Substitutions in a nanobody and their effects at its interface

The starting design was a nanobody (VHH) of 113 residues, modelled with all three CDR loops against a putative restriction endonuclease domain-containing protein from Stratiformator vulcanicus. All structures and binding effects here were computed, not measured, and may be mistaken.

Target sequence: MVHERESVSFRRNRSQNVSSVEAGTHLITMAEFERMPFERRAELIRGEIVECDVPGTIHGIVCVNIAFLLKSWTQRSGQPYVIGSNDSYILISRDPDTVRGPDLFVIEKSKLGKSGPTSGTLTATPDLVVEVVSPSNSWKQIETKVDEYLCIGVKAVWVIVPNKRCVHVFRPDVSAAIVSESEMLDGQDVLPEFRCSVEDLFDNTTF

Starting binder sequence: QVQLVESGGGLVQPGRSLRLSCAASGYSLSLPPMAWYRQAPGKQRELVASINMFDDTNYADSVKGRFTISRDNGKNTVYLQMNSLKPEDTAVYYCNVPDNDYWGQGTQVTVSS

Predicted structure:
């Protein structure tokens, strides 16, 4: 018997050029997206797959710093929050489906229900989303994500900008606040009693 | 509703300076790429200066060394500092958010002896 792998090889070639093939014919659902193999991290944007750029070293260091500060806050304060990282997926909208993988999210445990977190895409709305900007990001990408998160009810979005060593804090219906390196990042009513020095976010990004 | 409003234009003598301001309502100017364009009567609109979200700047050859684009995030305003003005700088100046195609109504700059 000849091991015919024509369909597998043929589909892999077609899947590598998904955006050009899927235009105007098929919109991908969250369920379909969750089953797909990707060579690089991807997001689902209104039924279309968009591959993400590979993050650099500074981005990774900043992600660890903010994750540590948030996790330490939950343990020290006993606050009933869960922190997700590593670009875990969040459902933004359906029909057509949009799924984002923010750098971090923070969600009150009560929103996860009695069963707690699942192995799949988060369908409950986080209280906070954190995005760490890299040189490959465009403003349009960041603006779109922030608008999407706020629209679904995320209470705040923190955009950490390593090149400018600051945090832009986005909230519904107000102008963005900028928290500079010399100032304290405050969780306000979103993350009660969370505070950190902005410079701590950039620990080990310079020598 | 997003509005961009330019100000600071006027009539000045060659060699003098002006600072144009672009203030926004309904939109934050702290991160988006911003640009200044100008259009003289009967000519195409041309890029003068731009600033990206990392505050890297770029300038038309005709204004390099004389003009500076900058942001003031505390005032939600972008500036164009125009030094050593020449008669050929006479134009209507527009601020622009390229990614969203937002434009101001423009401010007239006239440089004449």
């Amino acid at each position: 018997m000849v091991h015919e792998r024509e369909s597998v090889s043929f589909r892999r070639n077609r899947s590598q050029n998904v955006s050009s093939v899927e235009a105007g014919t098929h919109l991908i659902t969250m369920a379909e997206f969750e089953r797909m193999p990707f060579e690089r991290r991807a997001e689902l944007i209104r039924g279309e797959i968009v591959e993400c750029d590979v993050p650099g070293t500074i981005h990774g260091i900043v992600c660890v710093n903010i994750a540590f500060l948030l996790k330490s806050w939950t343990q020290r304060s006993g606050q009933p929050y869960v922190i997700g990282s590593n670009d875990s997926y969040i459902l933004i909208s359906r029909d057509p489906d949009t799924v984002r993988g923010p750098d971090l999210f923070v969600i009150e445990k009560s929103k996860l229900g009695k069963s707690g977190p699942t192995s799949g895409t988060l369908t409950a709305t986080p209280d906070l989303v954190v995005e760490v900007v890299s040189p490959s990001n465009s403003w349009k990408q960041i603006e779109t994500k922030v608008d999407e998160y706020l629209c679904i009810g995320v209470k705040a979005v923190w955009v950490i900008v390593p090149n400018k060593r600051c945090v832009h804090v986005f909230r519904p219906d107000v102008s963005a606040a900028i928290v500079s390196e010399s100032e304290m990042l405050d969780g306000q009513d979103v993350l009660p009693e969370f505070r950190c020095s902005v410079e701590d976010l950039f620990d080990n990004t310079t020598f | 509703q997003v509005q961009l409003v330019e100000s600071g234009g006027g009539l000045v003598q060659p060699g003098r300076s002006l600072r144009l301001s672009c203030a926004a309502s309904g939109y934050s100017l702290s991160l988006p790429p911003m640009a200044w364009y100008r259009q003289a009567p009967g000519k195409q609109r041309e890029l003068v200066a731009s600033i990206n979200m990392f505050d890297d700047t770029n300038y038309a050859d005709s204004v390099k060394g004389r003009f500076t684009i900058s942001r003031d995030n505390g005032k939600n305003t972008v500036y164009l500092q125009m030094n050593s003005l020449k008669p050929e700088d006479t134009a209507v100046y527009y601020c622009n958010v390229p990614d969203n195609d937002y434009w101001g109504q423009g401010t007239q700059v006239t440089v004449s002896s």

Positions are numbered sequentially along each chain, without an antibody numbering scheme. In the binder's CDR1, L31, P32 and P33 lay against the target's helical W139, Y27 hydrogen-bonded to W139 and E143, and S30 made a backbone hydrogen bond with K164. In CDR2, M53 covered the target's N137, S138, W139 and I142, F54 rested on V133, P135 and N163, and D55 formed a salt bridge with K164. In CDR3, D99 met the target's W139 and K140, and N100 hydrogen-bonded to E143. Each new design was made from the baseline, the best design up to that point, and compared with it.

The first design changed S to Q at position 30, P to L at position 32 and D to W at position 99. Compared with the baseline, it showed a large loss of predicted affinity. The original residues had touched the target's K164, I178, W139 and K140, but the variant could not be placed with confidence, so its contacts were unknown. All three replacements were larger and may have crowded the interface. None was kept.

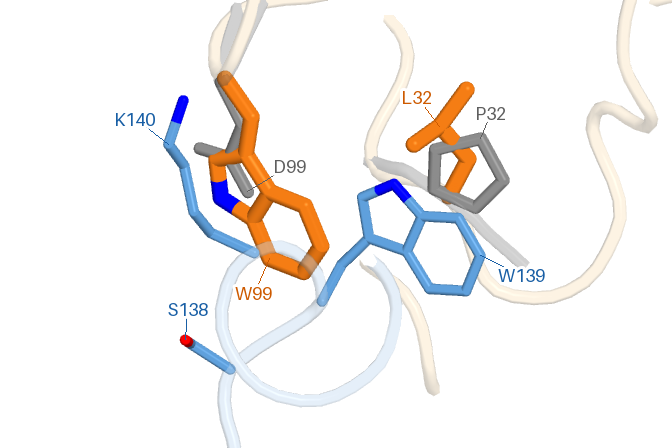
D to W at 99 and P to L at 32, laid onto the baseline's pose near the target's S138, W139 and K140, with old side chains gray, new ones orange and target residues blue. The close-ups each come from a single predicted structure, whose polar contacts are dashed; the text counts only contacts that most of the models share.

Next came P to A at position 32, D to G at position 55 and N to E at position 100, which appeared to leave predicted affinity far lower. No reliable pose emerged. Glycine could not keep the salt bridge to the target's K164, and glutamate put a negative charge where asparagine had bonded to the target's acidic E143. Either could have contributed, and the baseline stood.

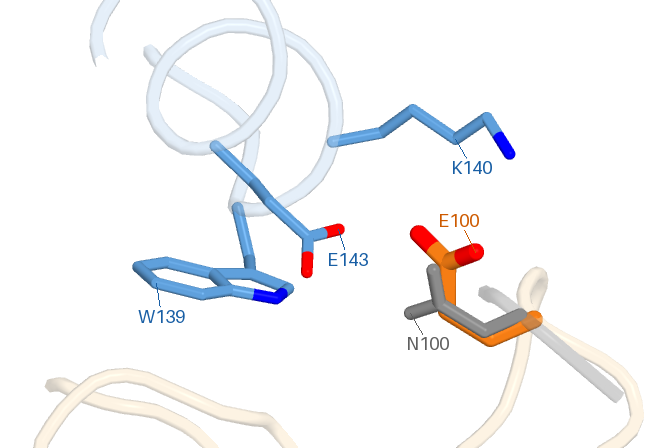
N to E at 100, laid onto the baseline's pose beside the target's W139, K140 and E143.

Changing S to T at position 28 and N to H at position 100 raised predicted affinity. The binder's S28 had only grazed the target's A176, whereas threonine packed against it and hydrogen-bonded to its backbone. Histidine kept the hydrogen bond to the target's E143 and added packing there, while the binder's L31 gained contact with V161. Both substitutions plausibly helped by combining a polar group with more surface, though their effects were not separated. This became the baseline.

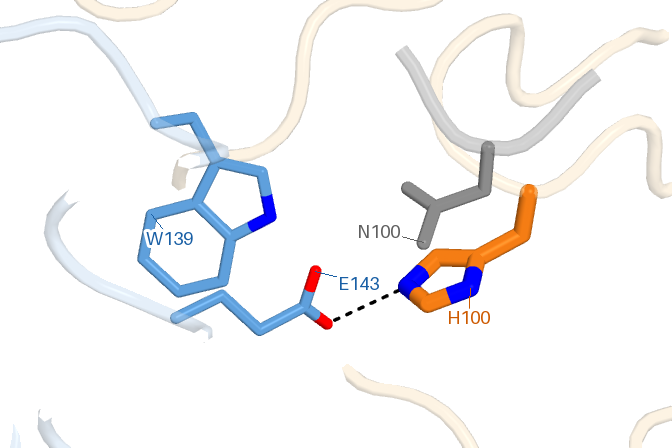
N to H at 100, with the target's W139 and E143.

A CDR1 substitution, P to A at position 32, left predicted binding about as it was. Proline had rested on the target's W139, which alanine hardly reached, and the binder's M53 exchanged contact with N137 for contact with V133. The proline ring therefore seemed dispensable, making this substitution an unlikely sole cause of the earlier loss. The baseline was unchanged.

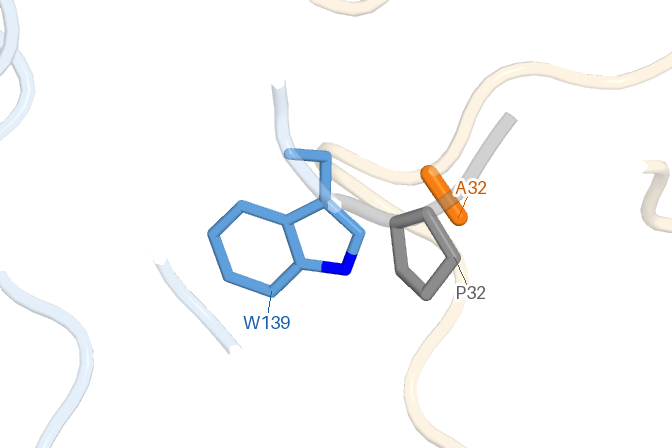
P to A at 32, beside the target's W139.

When M was changed to Y at position 53 in CDR2, predicted affinity fell sharply. Methionine had fitted against the target's N137, S138, W139 and I142, while the tyrosine variant had no dependable pose. A flexible, unbranched side chain can follow an uneven surface in ways that a rigid ring cannot, which may explain the difference. Methionine stayed.

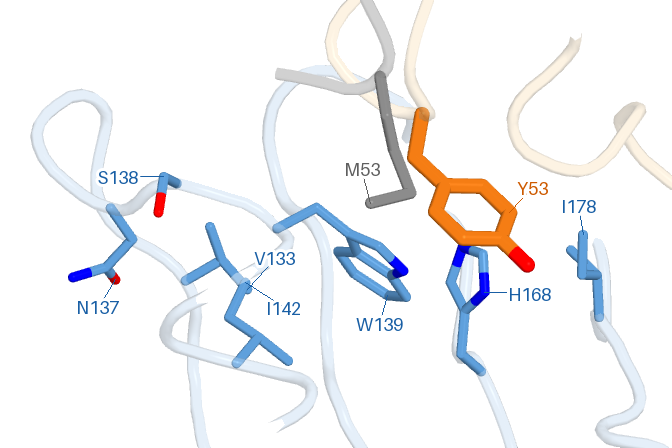
M to Y at 53, among the target's V133, N137, S138, W139, I142, H168 and I178.

The design with S to G at position 30, P to A at position 32 and F to W at position 54 was predicted to bind more strongly. Tryptophan covered the same target residues as phenylalanine, V133, S134, P135 and N163, perhaps to better effect with its broader ring. Glycine gave up serine's hydrogen bonds to the target's K164 and H168, and alanine only brushed W139. The binder also lost Y27's hydrogen bond and P33's packing with W139, along with L31's packing on H168, and its D99 came close to the like-charged E143. These contacts did not readily explain the gain. All three substitutions entered the baseline.

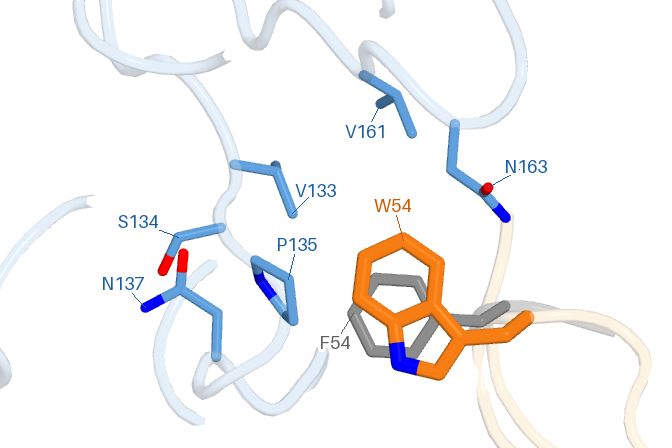
F to W at 54, with the target's V133, S134, P135, N137, V161 and N163.

Relative to that baseline, a binder carrying G to T at position 30, W to Y at position 54 and H to T at position 100 lost much of its predicted affinity. Its placement was uncertain. Threonine added a branched side chain at 30, tyrosine offered a smaller ring to the target's P135 loop, and threonine at 100 may have been too short to reach the target's E143. The cause could not be isolated, and the design was dropped.

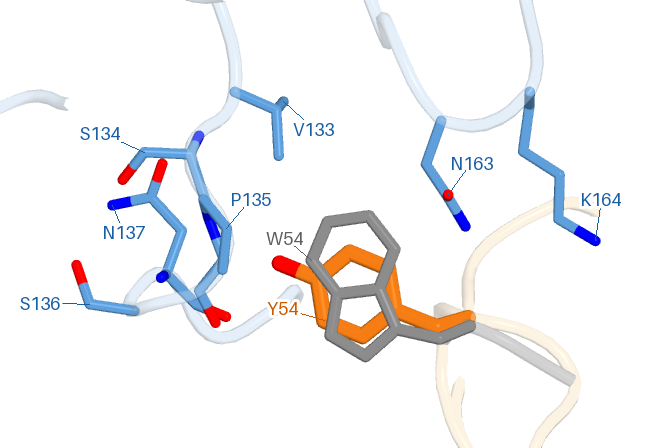
W to Y at 54, laid onto the baseline's pose near the target's V133 to N137, N163 and K164.

D to E at position 56 seemed to leave predicted affinity where it was. Neither side chain at this CDR2 position made a lasting contact with the target, so a longer residue of the same charge presumably had little to alter. Aspartate was retained.

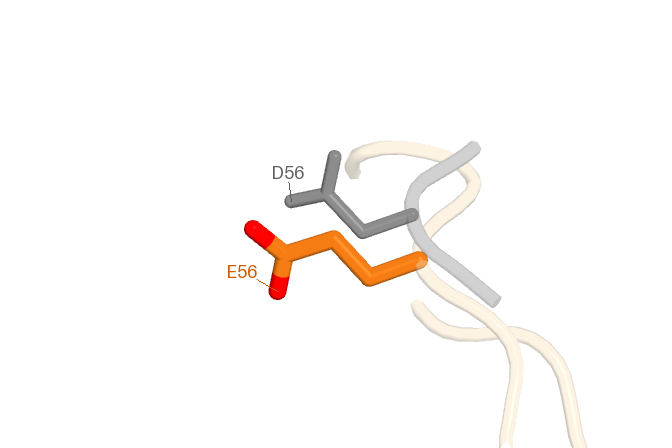
D to E at 56, with no target residue near enough to draw.

Against the same baseline, M to V at position 34 raised predicted affinity. Neither residue was in steady contact with the target, but the binder's T28 gained packing on the target's I178. This position usually faces the core of a nanobody, so valine may have acted indirectly by adjusting how CDR1 sat. It was carried forward.

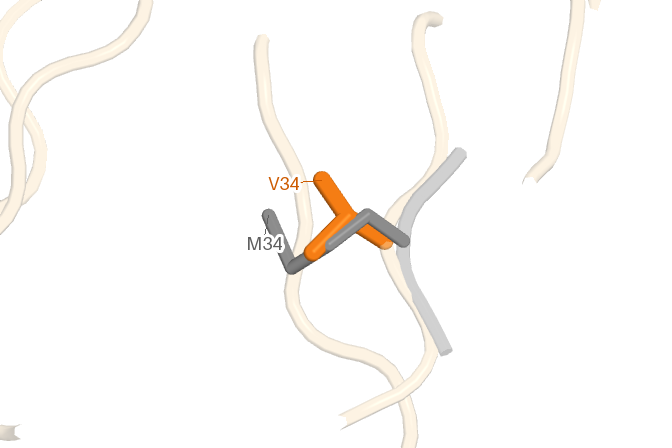
M to V at 34, with no target residue within drawing range.

Three substitutions, L to R at position 31, P to L at position 33 and D to Y at position 99, greatly weakened predicted binding. No trustworthy pose was found. Leucine at 31 had nestled against the target's W139, V161 and K164, a largely nonpolar site with a positive charge nearby, which would seem to suit arginine poorly. The added bulk at 33 and 99, near the target's W139 and K140, could also have mattered. None was adopted.

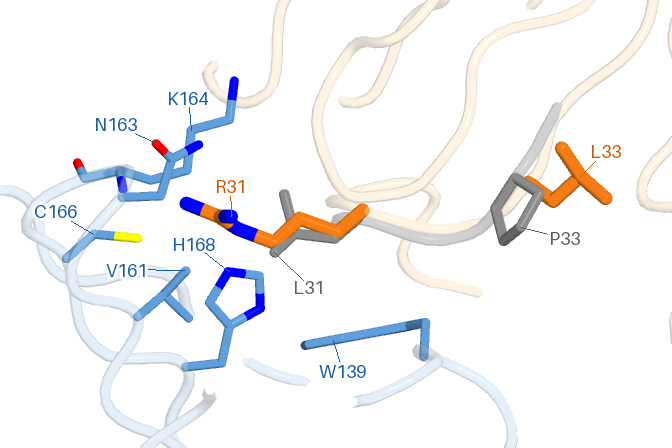
L to R at 31 and P to L at 33, laid onto the baseline's pose near the target's W139, V161, N163, K164, C166 and H168.

With L to F at position 31, M to I at position 53 and H to R at position 100, predicted affinity dropped steeply. The model could not settle on a pose. Phenylalanine and isoleucine kept the nonpolar character of the residues flanking the target's W139 but changed their shapes, and arginine, although opposite in charge to the target's E143, was longer than histidine. Shape may thus have outweighed apparently suitable chemistry. The baseline held.

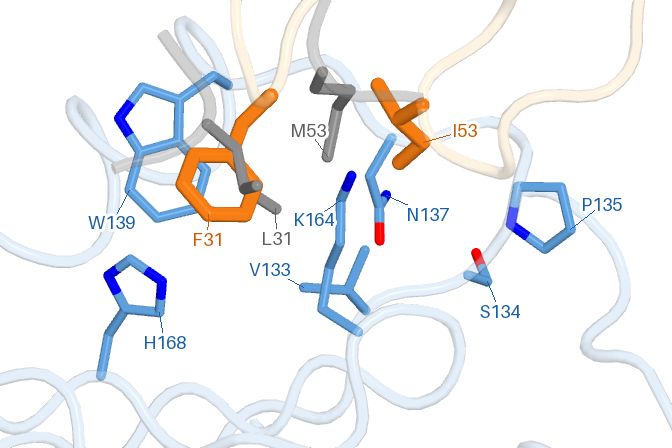
L to F at 31 and M to I at 53, with the target's V133, S134, P135, N137, W139, K164 and H168.

The variant with Y to G at position 27, L to F at position 29 and L to F at position 31 was expected to bind far less strongly. Its contacts could not be established. Glycine removed the ring and hydroxyl that had engaged the target's E143, while both phenylalanines added bulk near W139. Any of these might have unsettled CDR1, and all were discarded.

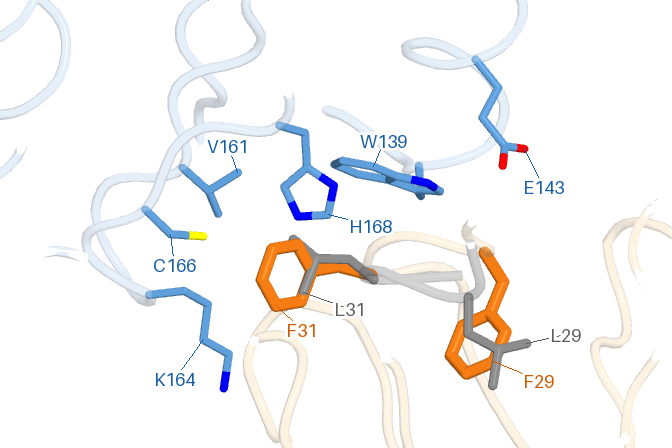
L to F at 31 and at 29, near the target's W139, E143, V161, K164, C166 and H168.

In comparison to the baseline, the binder with L to F at position 31 and D to G at position 55 showed a large predicted loss of affinity. It too lacked a credible pose. Both original residues had contacted the target's K164, leucine by packing and aspartate through a salt bridge. Each substitution had now recurred in designs that fared badly, but neither had been tested alone. The baseline remained.

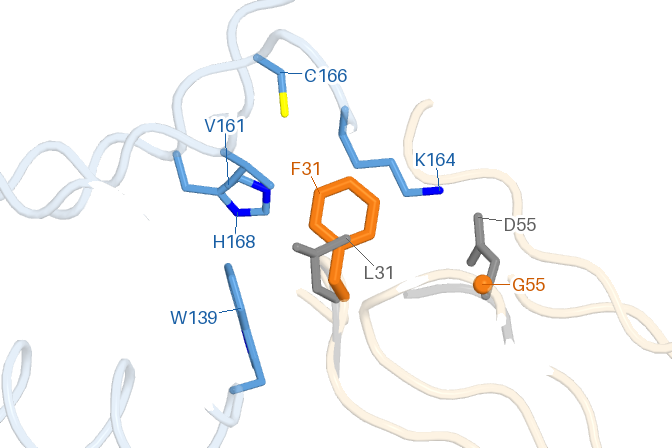
L to F at 31 and D to G at 55, with the target's W139, V161, K164, C166 and H168.

Combining G to S at position 30, W to F at position 54 and H to E at position 100 appeared to leave predicted affinity much lower, with no convincing placement. The first two restored residues that had been compatible with a pose in the starting design. That made glutamate a natural suspect, since it replaced a hydrogen-bonding partner of the target's E143 with a like charge, though the reversions could have shared the cost. This design was set aside.

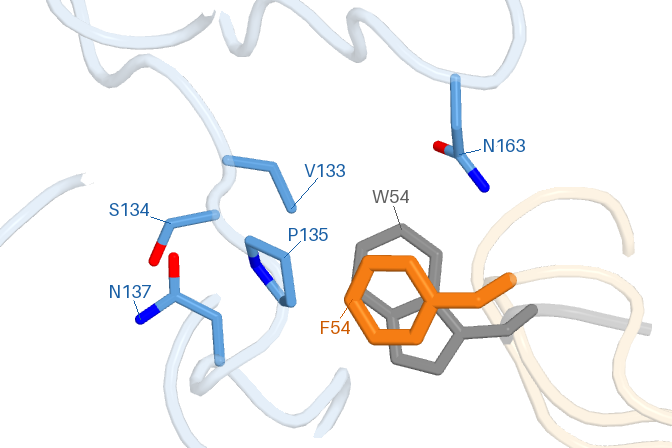
W to F at 54, with the target's V133, S134, P135, N137 and N163.

L to M at position 31 kept predicted affinity near baseline. Methionine touched the same target residues as leucine, W139, V161 and K164. The site evidently accepted another flexible, nonpolar side chain of similar volume. With no clear gain, leucine was kept.

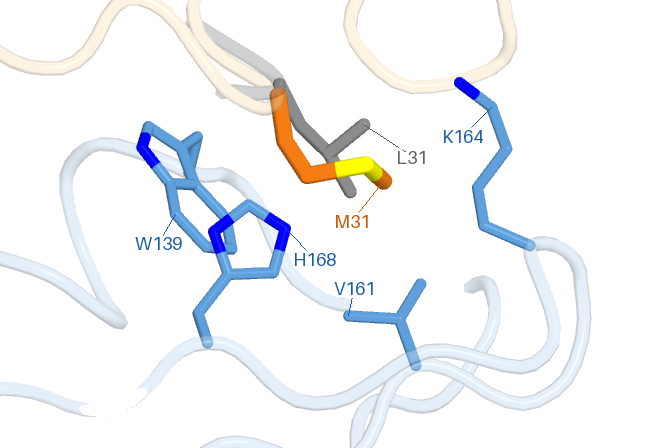
L to M at 31, with the target's W139, V161, K164 and H168.

In CDR1, G to R at position 30 severely weakened predicted binding. Glycine had sat at the edge of contact with the target's H168 and I178, and the arginine variant could not be positioned reliably. There may have been too little room for a long side chain, and its charge may have been unwelcome near the target's K164. Glycine stayed.

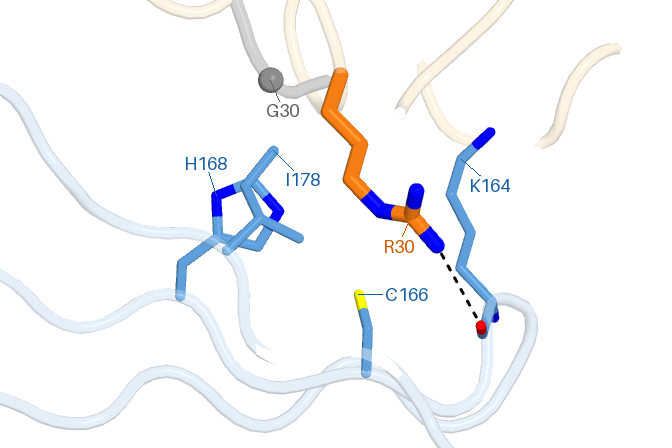
G to R at 30, near the target's K164, C166, H168 and I178.

When G was changed to S at position 30 on its own, predicted affinity fell. Serine packed on the target's W139 and hydrogen-bonded to H168, and the binder's D99 regained a backbone hydrogen bond with K140, but its T28 lost contact with I178. Extra hydrogen bonds therefore did not guarantee a better design. Glycine's small size or backbone freedom may have let the loop sit more favorably, and this result suggested that it had contributed to the earlier gain. It was retained.

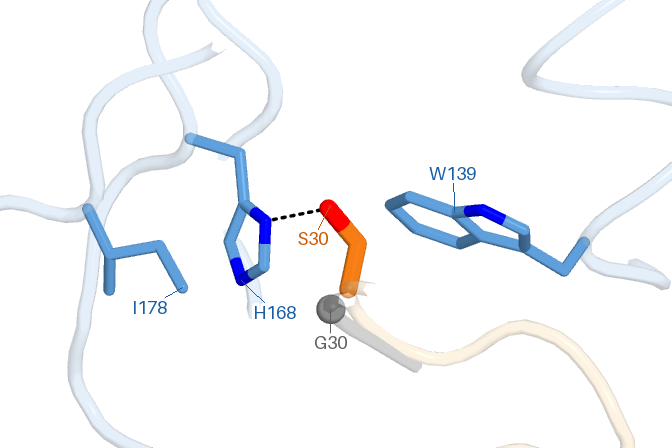
G to S at 30, with the target's W139, H168 and I178.

The variant with A to R at position 32 was predicted to bind much less strongly. Alanine had scarcely touched the target's W139, and arginine yielded no well-defined pose. Since proline and alanine had both been tolerated, the position probably lacked room for a long, charged residue. The baseline did not change.

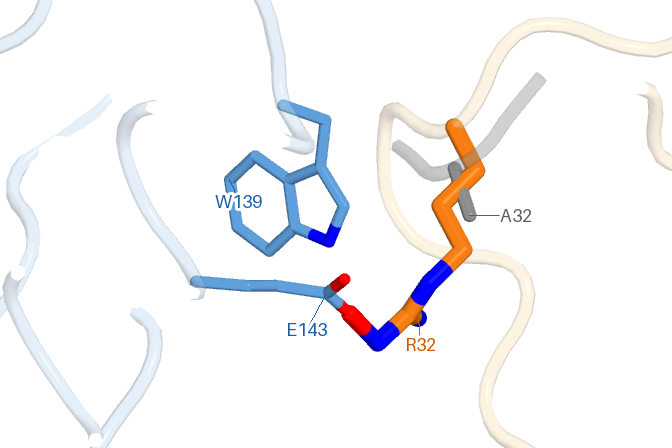
A to R at 32, beside the target's W139 and E143.

The best design overall was the one completed by M to V at position 34. It carried T28, G30, A32, V34, W54 and H100, and was predicted to bind far better than the start, although its modelled interface was only moderately certain.

Final binder sequence: QVQLVESGGGLVQPGRSLRLSCAASGYTLGLAPVAWYRQAPGKQRELVASINMWDDTNYADSVKGRFTISRDNGKNTVYLQMNSLKPEDTAVYYCNVPDHDYWGQGTQVTVSS

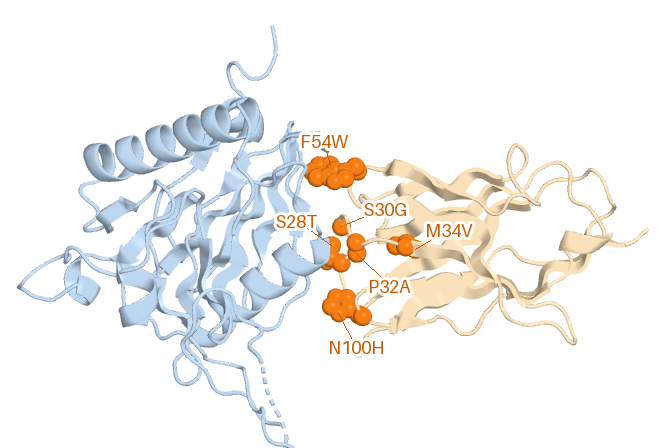
The whole final complex, with the target pale blue, the binder pale orange and side chains that differ from the start as orange spheres.

The predictions favored a binder that flanked the target's W139 with flexible nonpolar side chains, leucine or methionine at 31 and methionine at 53, and laid a broad aromatic, W54, over the target's V133 to P135 loop. Around these, the binder's Y27 and H100 hydrogen-bonded to E143, D55 paired with K164, D99 packed on K140, and T28 met A176 and I178. Support for these choices came mostly from contacts and combined substitutions. Single substitutions more directly favored methionine over tyrosine at 53, glycine at 30, a compact residue at 32 and valine at 34, away from the target.

The predictions argued against arginine at 30 or 32 and tyrosine at 53. Less conclusively, they disfavored phenylalanine or arginine at 31, bulky aromatics at 99, glutamate at 100 and removal of the acidic side chain at 55.